Researcher: Which target and which sequences are under discussion?

Modeller: The target is the chromophore lyase CpcS/CpeS from an unclassified Gloeocapsa, and the binder is a nanobody. Residues are numbered sequentially along each chain shown, not by an antibody scheme.

Target sequence: MEIQEFLDLSVGNWFCQRTTYLLNPEKAENSKSEMTITPLDSAHPDSVRLRQEHHLDTNQTLVGIKSAWNNSVDWGKPKIEGSSLLVVVPDQQHPHTGKLLQSTNLKDQPSLLGNYLIGKDDALTLTVTTPEMTISERIWFPSANFRLRTSFIEAKAGWIKTSFYSEIRKMSPS

Starting nanobody, the first parent sequence: EVQLVESGGGLVQAGGSLRLSCVASGIDVEDEILAWYRQPPGNERDWVATIHKEIIKYADSVKGRFTVSRDNAKNTLYLQMNSLEPEDTATYYCWDFNFLIWGQGTLVTVSS

Backbone model:
Amino acid sequence: MEIQEFLDLSVGNWFCQRTTYLLNPEKAENSKSEMTITPLDSAHPDSVRLRQEHHLDTNQTLVGIKSAWNNSVDWGKPKIEGSSLLVVVPDQQHPHTGKLLQSTNLKDQPSLLGNYLIGKDDALTLTVTTPEMTISERIWFPSANFRLRTSFIEAKAGWIKTSFYSEIRKMSPS
Amino acid sequence: EVQLVESGGGLVQAGGSLRLSCVASGIDVEDEILAWYRQPPGNERDWVATIHKEIIKYADSVKGRFTVSRDNAKNTLYLQMNSLEPEDTATYYCWDFNFLIWGQGTLVTVSS
Repeated sequence: MEIQEFLDLSVGNWFCQRTTYLLNPEKAENSKSEMTITPLDSAHPDSVRLRQEHHLDTNQTLVGIKSAWNNSVDWGKPKIEGSSLLVVVPDQQHPHTGKLLQSTNLKDQPSLLGNYLIGKDDALTLTVTTPEMTISERIWFPSANFRLRTSFIEAKAGWIKTSFYSEIRKMSPS
Repeated sequence: EVQLVESGGGLVQAGGSLRLSCVASGIDVEDEILAWYRQPPGNERDWVATIHKEIIKYADSVKGRFTVSRDNAKNTLYLQMNSLEPEDTATYYCWDFNFLIWGQGTLVTVSS
């Protein structure tokens, strides 16, 4: 699977369940959300800005996705919402690998630079390393309407958070 | 919106003390994994301390001199800095591990 096909398959409306384990100390938390993923083309102002900040460019038309989520379906929890951008810049000779750029809609937060890889199993692996943390995520589609994601984040002093996401495509409301 | 705002920085002589505050909104400090980082002039950000519930961990360079605490009623994280040294000069940031959110920072200058 090529990265553009992976991005296209991600587009849609999703019901998400997440289990998070905090391994120091050991703790499990469960949450639910709804997520809308929309495509980012190369001309979208946010995608241009992000690529310029990191001095990267591409000839691809579909360059990423915007994810917007909220936890309205998670009854009894404080209301939380957010959005993020994911932009990819494929390696010219090796399109299964490349750079990734990530940002949030939150004020004054730095954007992140990392790497992506699509393996032979059609799973997308994202890797980001900063002075404060290492992020590794793996995303794959057991079927077109079923998306799985694992996340492993390690911060200084041995704080580790792992998350598993089960994401089911919502059927279009009329 | 999730926000972290640091305050309490300033100029202090070596051997002195300061207390930094990080006021949170959009999250509860009681429930979060929160950290203090510092960025010395011209250097990368360095980890200082992390708190989650009753567990607090410190970098070796500050252990015994710095103390982290929080006030859940004020939704505020504190960093009490004692026995300050010129090497402690930096911009101090608070950081939320769950949301990966930084504050804007507060400058601490320790003069000899």

Every structure and every effect on binding discussed here is a computational prediction; no laboratory measurement stands behind any of it.

Researcher: Start with p.Asn98Asp, in CDR3 of the binder. Is this design preferred over the parent sequence for engaging the target?

Modeller: No, the parent sequence is predicted to bind better. Binder Asn98 makes a backbone hydrogen bond to target Lys161, and Asp98 keeps it. The new acid also forms modelled salt bridges with target Arg18 and Lys161, but it sits near the like-charged Glu29. Elsewhere, binder Ile33 loses target Trp159, Trp47 loses Lys156, and Lys57 loses its hydrogen bond to the backbone of Ala157. A plausible reading is that these losses outweigh the added charge pairing. The parent stays as it is.

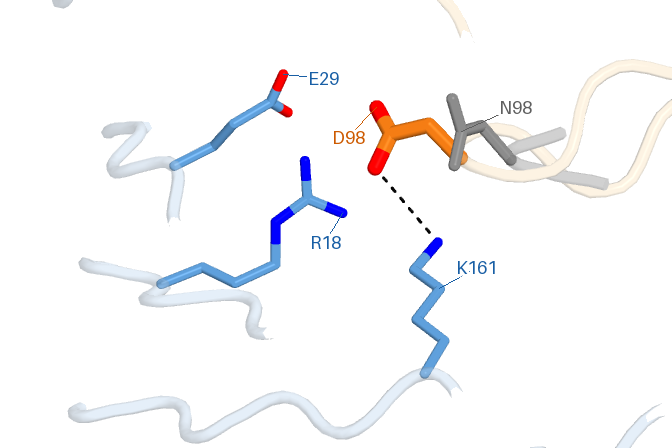
Close-up of p.Asn98Asp, with the old side chain in gray, the new one in orange and target residues Arg18, Glu29 and Lys161 in blue. Here and below, any dashes link polar atoms that lie close in one sampled model; a bond that most other predictions lack is treated as absent in the text.

Researcher: Next is p.Ile55Thr, in CDR2. What does this swap do to binding?

Modeller: It is predicted to leave binding about the same. Binder Ile55 rests against target Pro25 and Trp159; Thr55 gives up the proline and keeps the tryptophan. Threonine is smaller and more polar, so the likely inference is that the contact with Pro25 contributes little here. With no gain to bank, the parent sequence keeps Ile55.

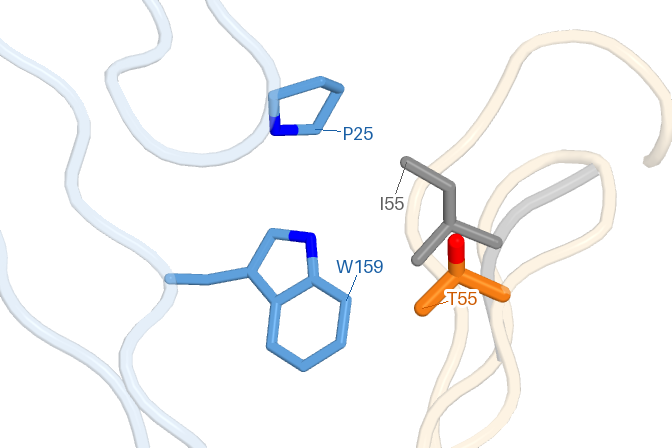
Close-up of p.Ile55Thr beside target residues Pro25 and Trp159.

Researcher: Still in CDR2, consider p.Lys57Arg. Does it sacrifice binding strength?

Modeller: Yes, some predicted strength is sacrificed. Binder Lys57 uses its side chain to hydrogen-bond to the backbone of target Ala157, and it also lies against Ala157 and Trp159. Arg57 makes only slight contact with Asn24 and Trp159. Nearby, binder Trp47 loses Lys156 and Trp95 loses Ala155. Both side chains are positively charged, so loss of charge cannot be the reason; arginine's different size and shape may suit this spot less well. Lys57 stays.

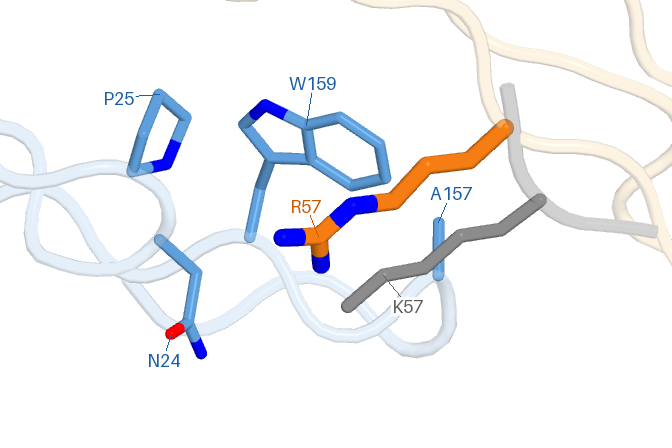
Close-up of p.Lys57Arg with target residues Asn24, Pro25, Ala157 and Trp159.

Researcher: Now a double swap in CDR3, p.Phe97Tyr with p.Leu100Ile. Is that design preferred over the parent sequence?

Modeller: No, the parent is predicted to bind far better. There, binder Phe97 reaches target Ile153, Ala155, Trp159, Ile160 and Lys161, while Leu100 touches Met133. The model gives the double variant no reliable placement, so its new contacts can't be read. Nor can this design say which swap does the damage. Both are dropped.

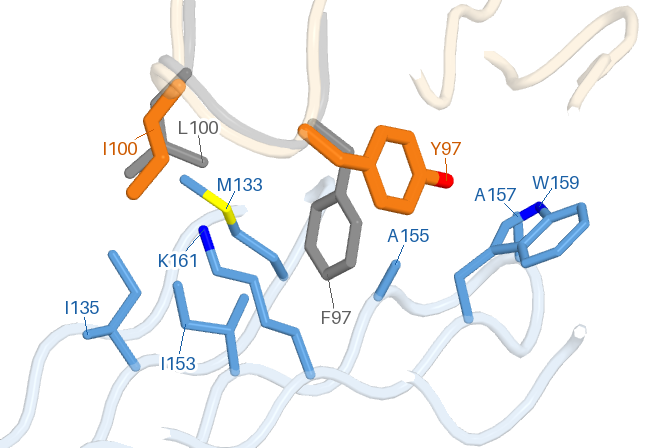
Close-up of p.Phe97Tyr and p.Leu100Ile with target residues Met133, Ile135, Ile153, Ala155, Ala157, Trp159 and Lys161.

Researcher: Turn to CDR1 and p.Ile33Ala. What does it do to binding?

Modeller: It is predicted to enhance binding. Binder Ile33 contacts target Leu22 and Trp159; Ala33 keeps only the tryptophan. Around it, binder Ala35 gains Trp159 and Phe97 gains Leu22. There are costs: Trp47 loses Lys156 and Ala157, and Lys57 loses its hydrogen bond to the backbone of Ala157. A reasonable inference is that the smaller side chain makes room for its neighbours against the greasy surface. Ala33 is carried forward in the new parent sequence.

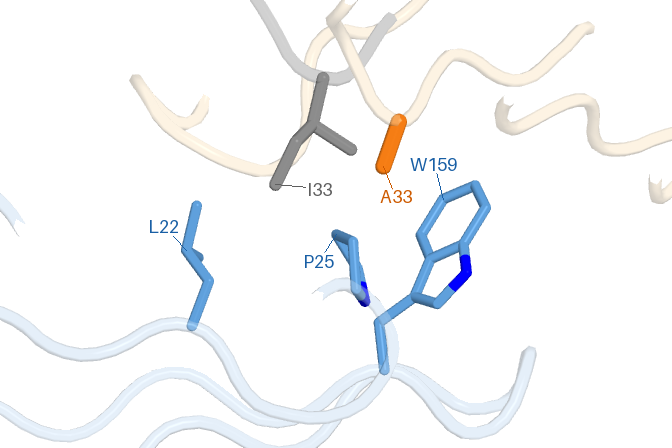
Close-up of p.Ile33Ala with target residues Leu22, Pro25 and Trp159.

Researcher: With Ala33 in place, try p.Phe97Met in CDR3. Does it sacrifice binding strength?

Modeller: Yes, a large amount of predicted strength is sacrificed. In this parent, binder Phe97 touches target Leu22, Ile153, Ala155, Trp159, Ile160 and Lys161. Met97 keeps Trp159 and makes a backbone hydrogen bond to Lys161, but the other side-chain contacts go. The whole pose shifts, and binder Ala33, Ala35 and Thr50 all lose Trp159. New contacts from Arg45 to Glu132, Trp47 to Ala157 and His52 to Lys27 don't appear to compensate. Methionine is greasy but not aromatic, which suggests that hydrophobicity alone isn't enough here. Phe97 remains.

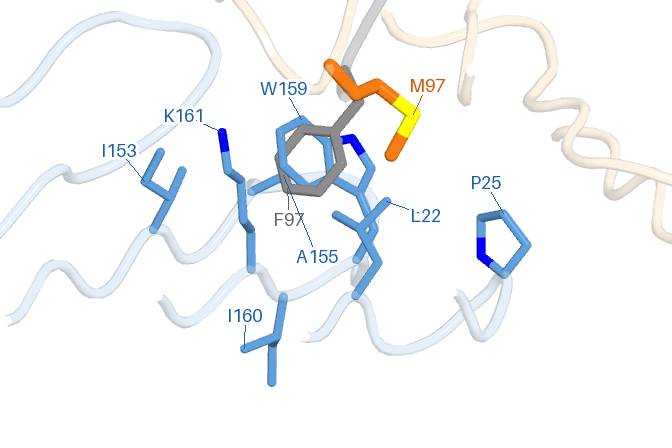
Close-up of p.Phe97Met with target residues Leu22, Pro25, Ile153, Ala155, Trp159, Ile160 and Lys161.

Researcher: What about p.Leu34Trp, in CDR1? Is it preferred over the parent sequence?

Modeller: No, the parent is predicted to bind better. Binder Leu34 makes only light contact with target Trp159, and Trp34 does the same despite its much larger ring system. The contacts don't explain the decline. Leu34 is retained.

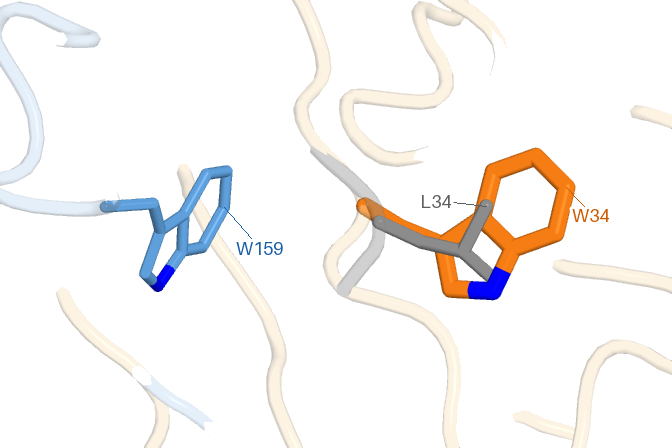
Close-up of p.Leu34Trp beside target residue Trp159.

Researcher: Back in CDR3, what does p.Phe97Thr do to binding?

Modeller: It is predicted to impair binding severely. The parent's Phe97 spans target Leu22, Ile153, Ala155, Trp159, Ile160 and Lys161. Thr97 has no dependable modelled position, so its replacement contacts remain unknown. Threonine is smaller, more polar and not aromatic, so it probably can't cover the same hydrophobic surface. Phe97 stays in the parent.

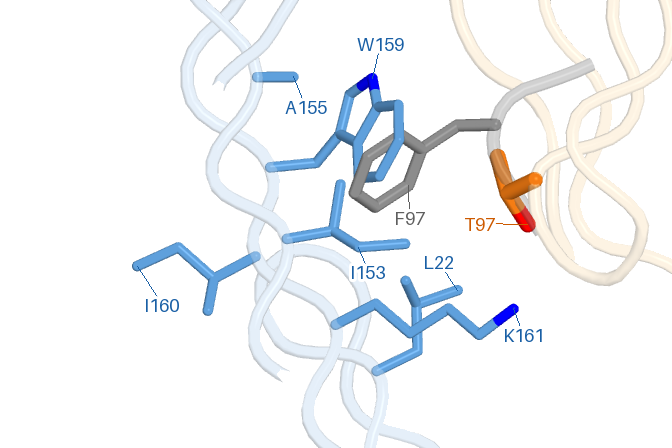
Close-up of p.Phe97Thr with target residues Leu22, Ile153, Ala155, Trp159, Ile160 and Lys161.

Researcher: Consider p.Asn98Asp again, now alongside Ala33. Does it sacrifice binding strength?

Modeller: No, predicted strength improves. The backbone hydrogen bond from binder residue 98 to target Lys161 survives, and Asp98 again lies near like-charged Glu29. This time the pose shifts. Binder Asp31 gains a backbone hydrogen bond to Lys27, Tyr37 gains a hydrogen bond to Trp159, and Glu44 gains a salt bridge with Lys156. In exchange, Ala33 and Ala35 lose Trp159, and Tyr37 loses its packing against Glu132. The same swap is unfavorable beside Ile33, so its value seems to depend on its surroundings and the pose they allow. The parent sequence now carries Ala33 and Asp98.

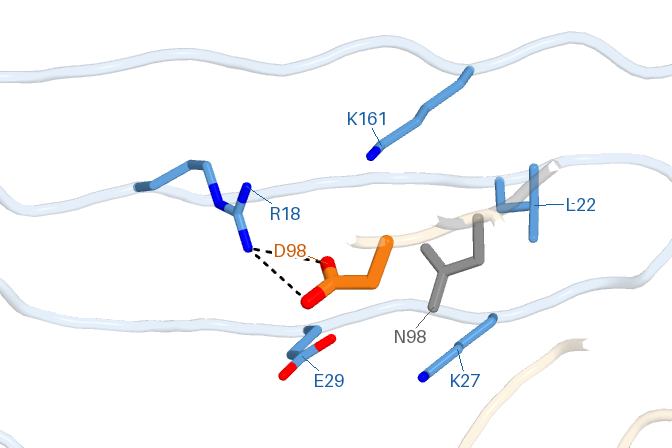
Close-up of p.Asn98Asp in the Ala33 background, with target residues Arg18, Leu22, Lys27, Glu29 and Lys161.

Researcher: Next come two swaps together, p.Lys57Ser in CDR2 and p.Phe97Trp in CDR3. Is this design preferred over the parent?

Modeller: No, the parent is predicted to bind far better. Its Lys57 now hydrogen-bonds to target Asn24, while Phe97 contacts Leu22, Pro25 and Trp159 and makes a backbone hydrogen bond to Lys161. Neither replacement is placed reliably. Serine is shorter and uncharged, and tryptophan is bulkier than phenylalanine, but this pair can't divide the blame between them. The parent is unchanged.

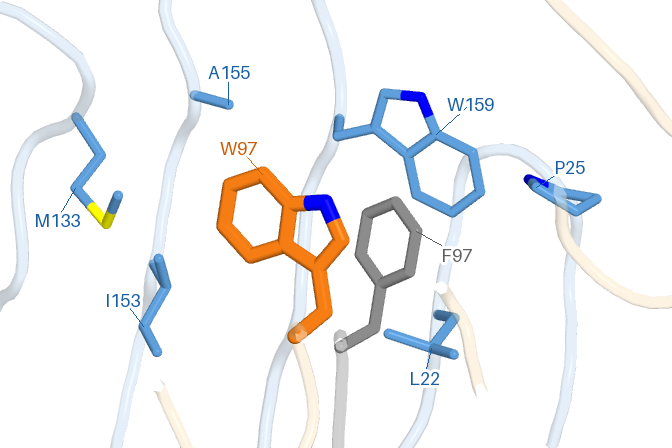
Close-up of p.Phe97Trp, from the design that also carries p.Lys57Ser, with target residues Leu22, Pro25, Met133, Ile153, Ala155 and Trp159.

Researcher: Another pair: p.Asp28Ile in CDR1 and p.His52Leu in CDR2. What do they do to binding?

Modeller: Together they are predicted to impair it severely. Residue 28 only grazes target Pro78 before and after. Binder His52 contacts Pro25 and Lys27 and its side chain hydrogen-bonds to the backbone of Glu26; Leu52 instead meets Leu22. The pose shifts, Asp98 gains a salt bridge with Lys161, and Arg45 loses one with Glu132. Leucine's side chain cannot form hydrogen bonds, so that loss may contribute, though the paired swaps prevent a firm assignment. Asp28 and His52 stay.

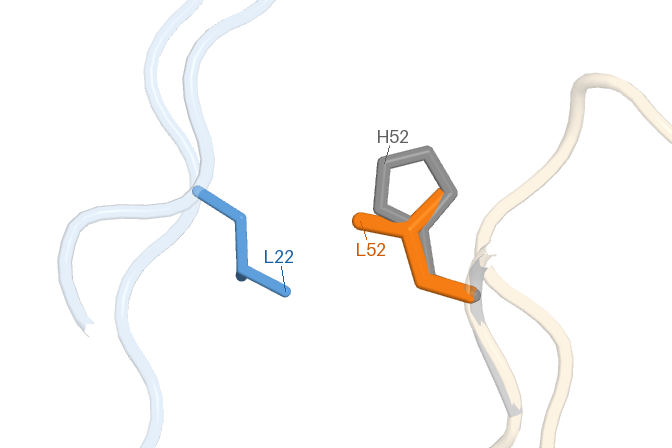
Close-up of p.His52Leu near target residue Leu22, with the old binder laid onto the new pose.

Researcher: Take p.Phe97Tyr by itself. Does it sacrifice binding strength?

Modeller: Yes, much predicted strength is sacrificed. Tyr97 keeps contact with target Trp159 and the backbone hydrogen bond to Lys161, but loses Leu22 and Pro25. Binder Gln104 gains a hydrogen bond to Asp108, without rescuing the design. Tyrosine is still aromatic; its added polar hydroxyl probably suits this hydrophobic patch poorly. Phe97 is kept.

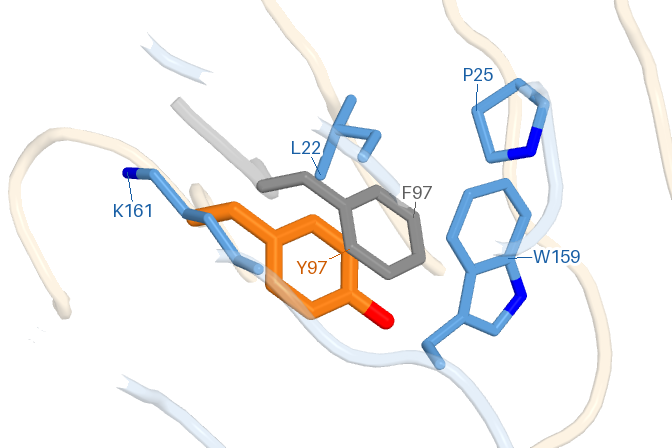
Close-up of p.Phe97Tyr with target residues Leu22, Pro25, Trp159 and Lys161.

Researcher: Now pair p.Ile56Lys in CDR2 with p.Phe99Leu in CDR3. Is the result preferred over the parent sequence?

Modeller: Yes, it is predicted to bind better. Residue 56 has no steady target contact either way. Binder Phe99 touches target Trp69 and Ile80, whereas Leu99 has no lasting contact. Asp98 gains contact with Lys27. These changes don't clearly explain the improvement, and neither swap can claim it alone. The new parent sequence carries Ala33, Lys56, Asp98 and Leu99.

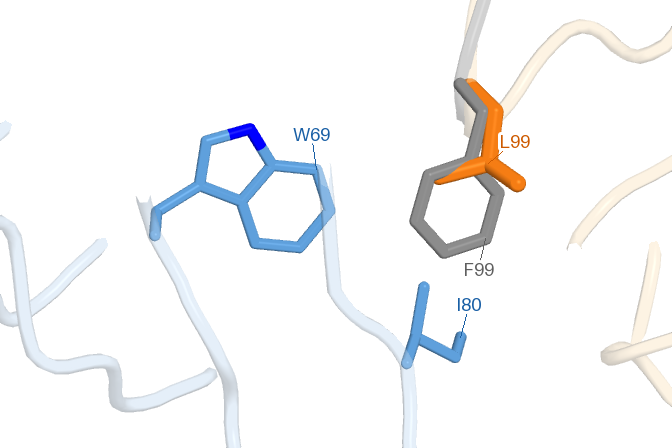
Close-up of p.Phe99Leu, from the design that also carries p.Ile56Lys, with target residues Trp69 and Ile80.

Researcher: In CDR1, what do p.Glu32Asn and p.Ala33Gly do to binding together?

Modeller: They are predicted to impair it severely. Binder Glu32 lies lightly against target Lys27, and so does Asn32, but without the negative charge. Ala33 brushes Leu22, Pro25 and Lys27; Gly33 only grazes Trp159. The pose shifts. Tyr37 gains Glu132, Thr50 gains Trp159 and Trp95 gains Ala155, but Tyr37 loses its hydrogen bond to Trp159, and the salt bridges from Glu44 to Lys156 and Arg45 to Glu132 disappear. Losing those polar links may be part of the cost; the individual swaps remain unseparated. Neither is adopted.

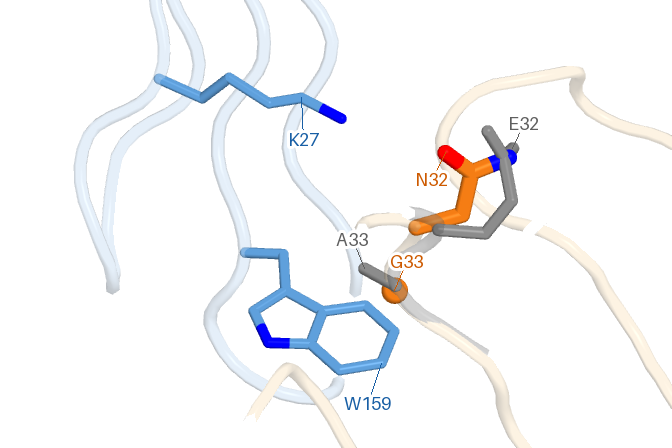
Close-up of p.Glu32Asn and p.Ala33Gly with target residues Lys27 and Trp159, with the old binder laid onto the new pose.

Researcher: For CDR3, does p.Leu100Val sacrifice binding strength?

Modeller: Yes, a large share of predicted strength is sacrificed. Binder Leu100 contacts target Ile153; Val100 contacts Met133 instead. The pose shifts, bringing Ala33 and Ala35 to Trp159 and Tyr37 to Glu132. Tyr37 loses its hydrogen bond to Trp159, and Glu44 loses both Pro131 and its salt bridge with Lys156. Valine is also hydrophobic but smaller, so side-chain size probably matters here. Leu100 stays.

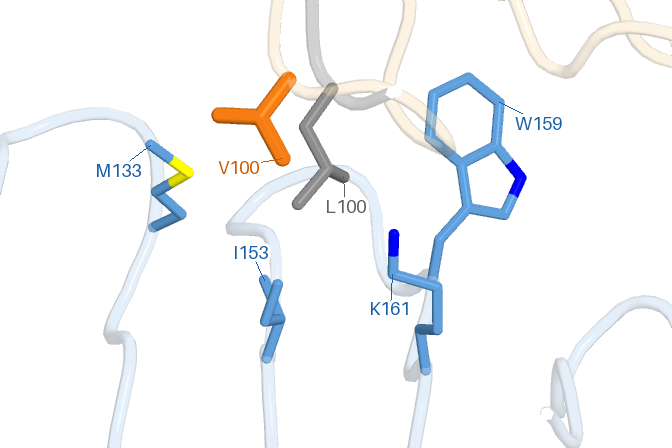
Close-up of p.Leu100Val with target residues Met133, Ile153, Trp159 and Lys161.

Researcher: Consider p.Phe97Tyr with p.Ile101Lys, both in CDR3. Is that design preferred over the parent?

Modeller: No, the parent is predicted to bind far better. Its Phe97 contacts target Leu22, Pro25 and Trp159 and makes the backbone hydrogen bond to Lys161; Ile101 rests on Gln109. The variant's replacements have no trustworthy placement. Tyrosine at 97 is already unfavorable alone in the preceding parent, so the added effect of Lys101 can't be judged. Both swaps are left out.

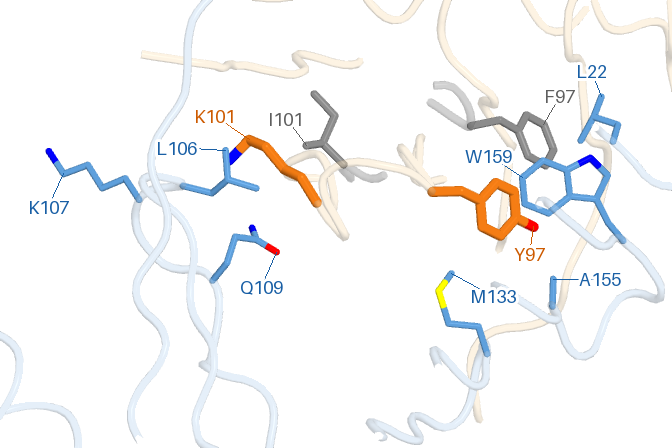
Close-up of p.Phe97Tyr and p.Ile101Lys with target residues Leu22, Leu106, Lys107, Gln109, Met133, Ala155 and Trp159.

Researcher: What does p.Phe97Trp do to binding when it is the only swap?

Modeller: It is predicted to impair binding severely. Trp97 keeps target Trp159 and the backbone hydrogen bond to Lys161, trading Leu22 and Pro25 for Met133 and Ala155. Binder Ala33 gains Trp159, Ile55 gains Pro25 and Trp102 gains Pro110. Against that, Tyr37 loses its hydrogen bond to Trp159, and the Glu44–Lys156 and Arg45–Glu132 salt bridges vanish. Tryptophan is aromatic but larger than phenylalanine, so excess bulk is a likely problem. Phe97 remains.

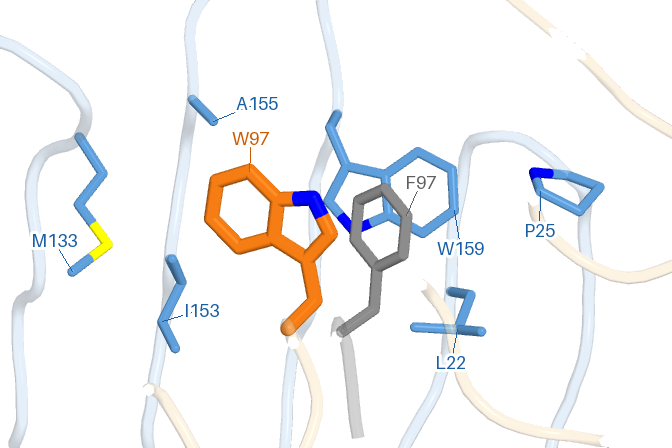
Close-up of p.Phe97Trp as a single swap, with target residues Leu22, Pro25, Met133, Ile153, Ala155 and Trp159.

Researcher: And p.Glu32Pro, in CDR1: does it sacrifice binding strength?

Modeller: Yes, predicted strength falls greatly. Binder Glu32's light contact with target Lys27 is gone with Pro32. Thr50 exchanges Pro25 for Trp159, His52 gains Leu22 and Ile55 gains Pro25, while Tyr37 loses its hydrogen bond to Trp159 and Glu44 loses its salt bridge with Lys156. Proline removes a negative charge near a lysine, which may contribute. Glu32 stays in the parent sequence.

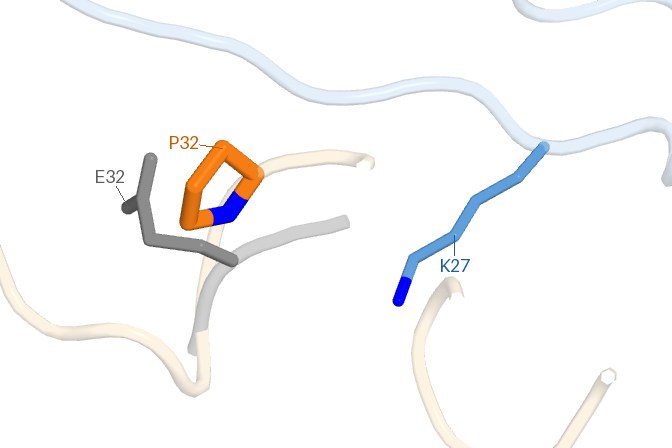
Close-up of p.Glu32Pro near target residue Lys27.

Researcher: Which design stands as the overall best?

Modeller: The parent sequence carrying p.Ile33Ala, p.Ile56Lys, p.Asn98Asp and p.Phe99Leu. It is predicted to bind far better than the starting nanobody.

Overall best sequence: EVQLVESGGGLVQAGGSLRLSCVASGIDVEDEALAWYRQPPGNERDWVATIHKEIKKYADSVKGRFTVSRDNAKNTLYLQMNSLEPEDTATYYCWDFDLLIWGQGTLVTVSS

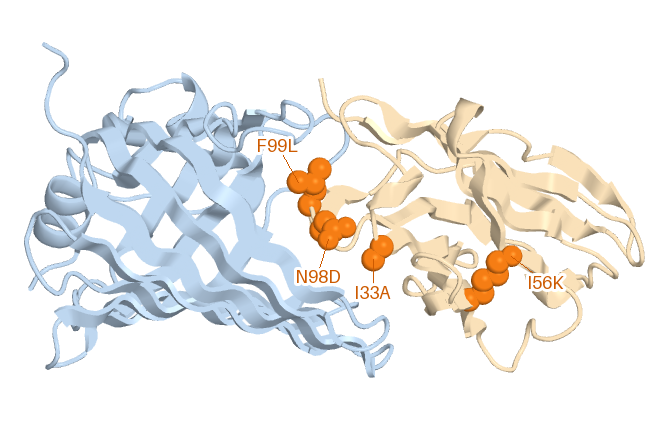
The whole final complex, with the target in pale blue, the binder in pale orange and the side chains that differ from the start shown as orange spheres.

Researcher: What does this target want from a binder?

Modeller: The predictions favor phenylalanine at binder position 97, set against target Leu22, Pro25 and Trp159. Methionine, threonine, tyrosine and tryptophan all fare far worse there, so the site seems to want an aromatic side chain without extra polarity or bulk. Leucine is favored at 100, near Ile153; valine is much worse, while isoleucine is tested only alongside another swap.

At 33, small alanine is favored over isoleucine, but going down to glycine is untested on its own. Aspartate at 98 is favored once Ala33 is present, not beside Ile33. In the final model it forms a salt bridge with target Lys27, although Glu29 is close enough to make extra negative charge a risk.

Around that core, the predictions favor keeping Glu32 near Lys27 and avoiding proline there. Lys57 is preferred to arginine and hydrogen-bonds to Asn24 in the final model. His52 contacts Pro25 and Lys27, but its replacement is tested only in a pair. Tyr37's hydrogen bond to Trp159 and the salt bridges from Glu44 to Lys156 and Arg45 to Glu132 also look worth preserving: several poor designs lose them, though those binder residues are never swapped themselves.

Position 55 tolerates threonine in the starting background. Tryptophan at 34 is best avoided, for reasons the contacts don't reveal. Lys56 and Leu99 are favored as a pair, with their separate contributions unresolved.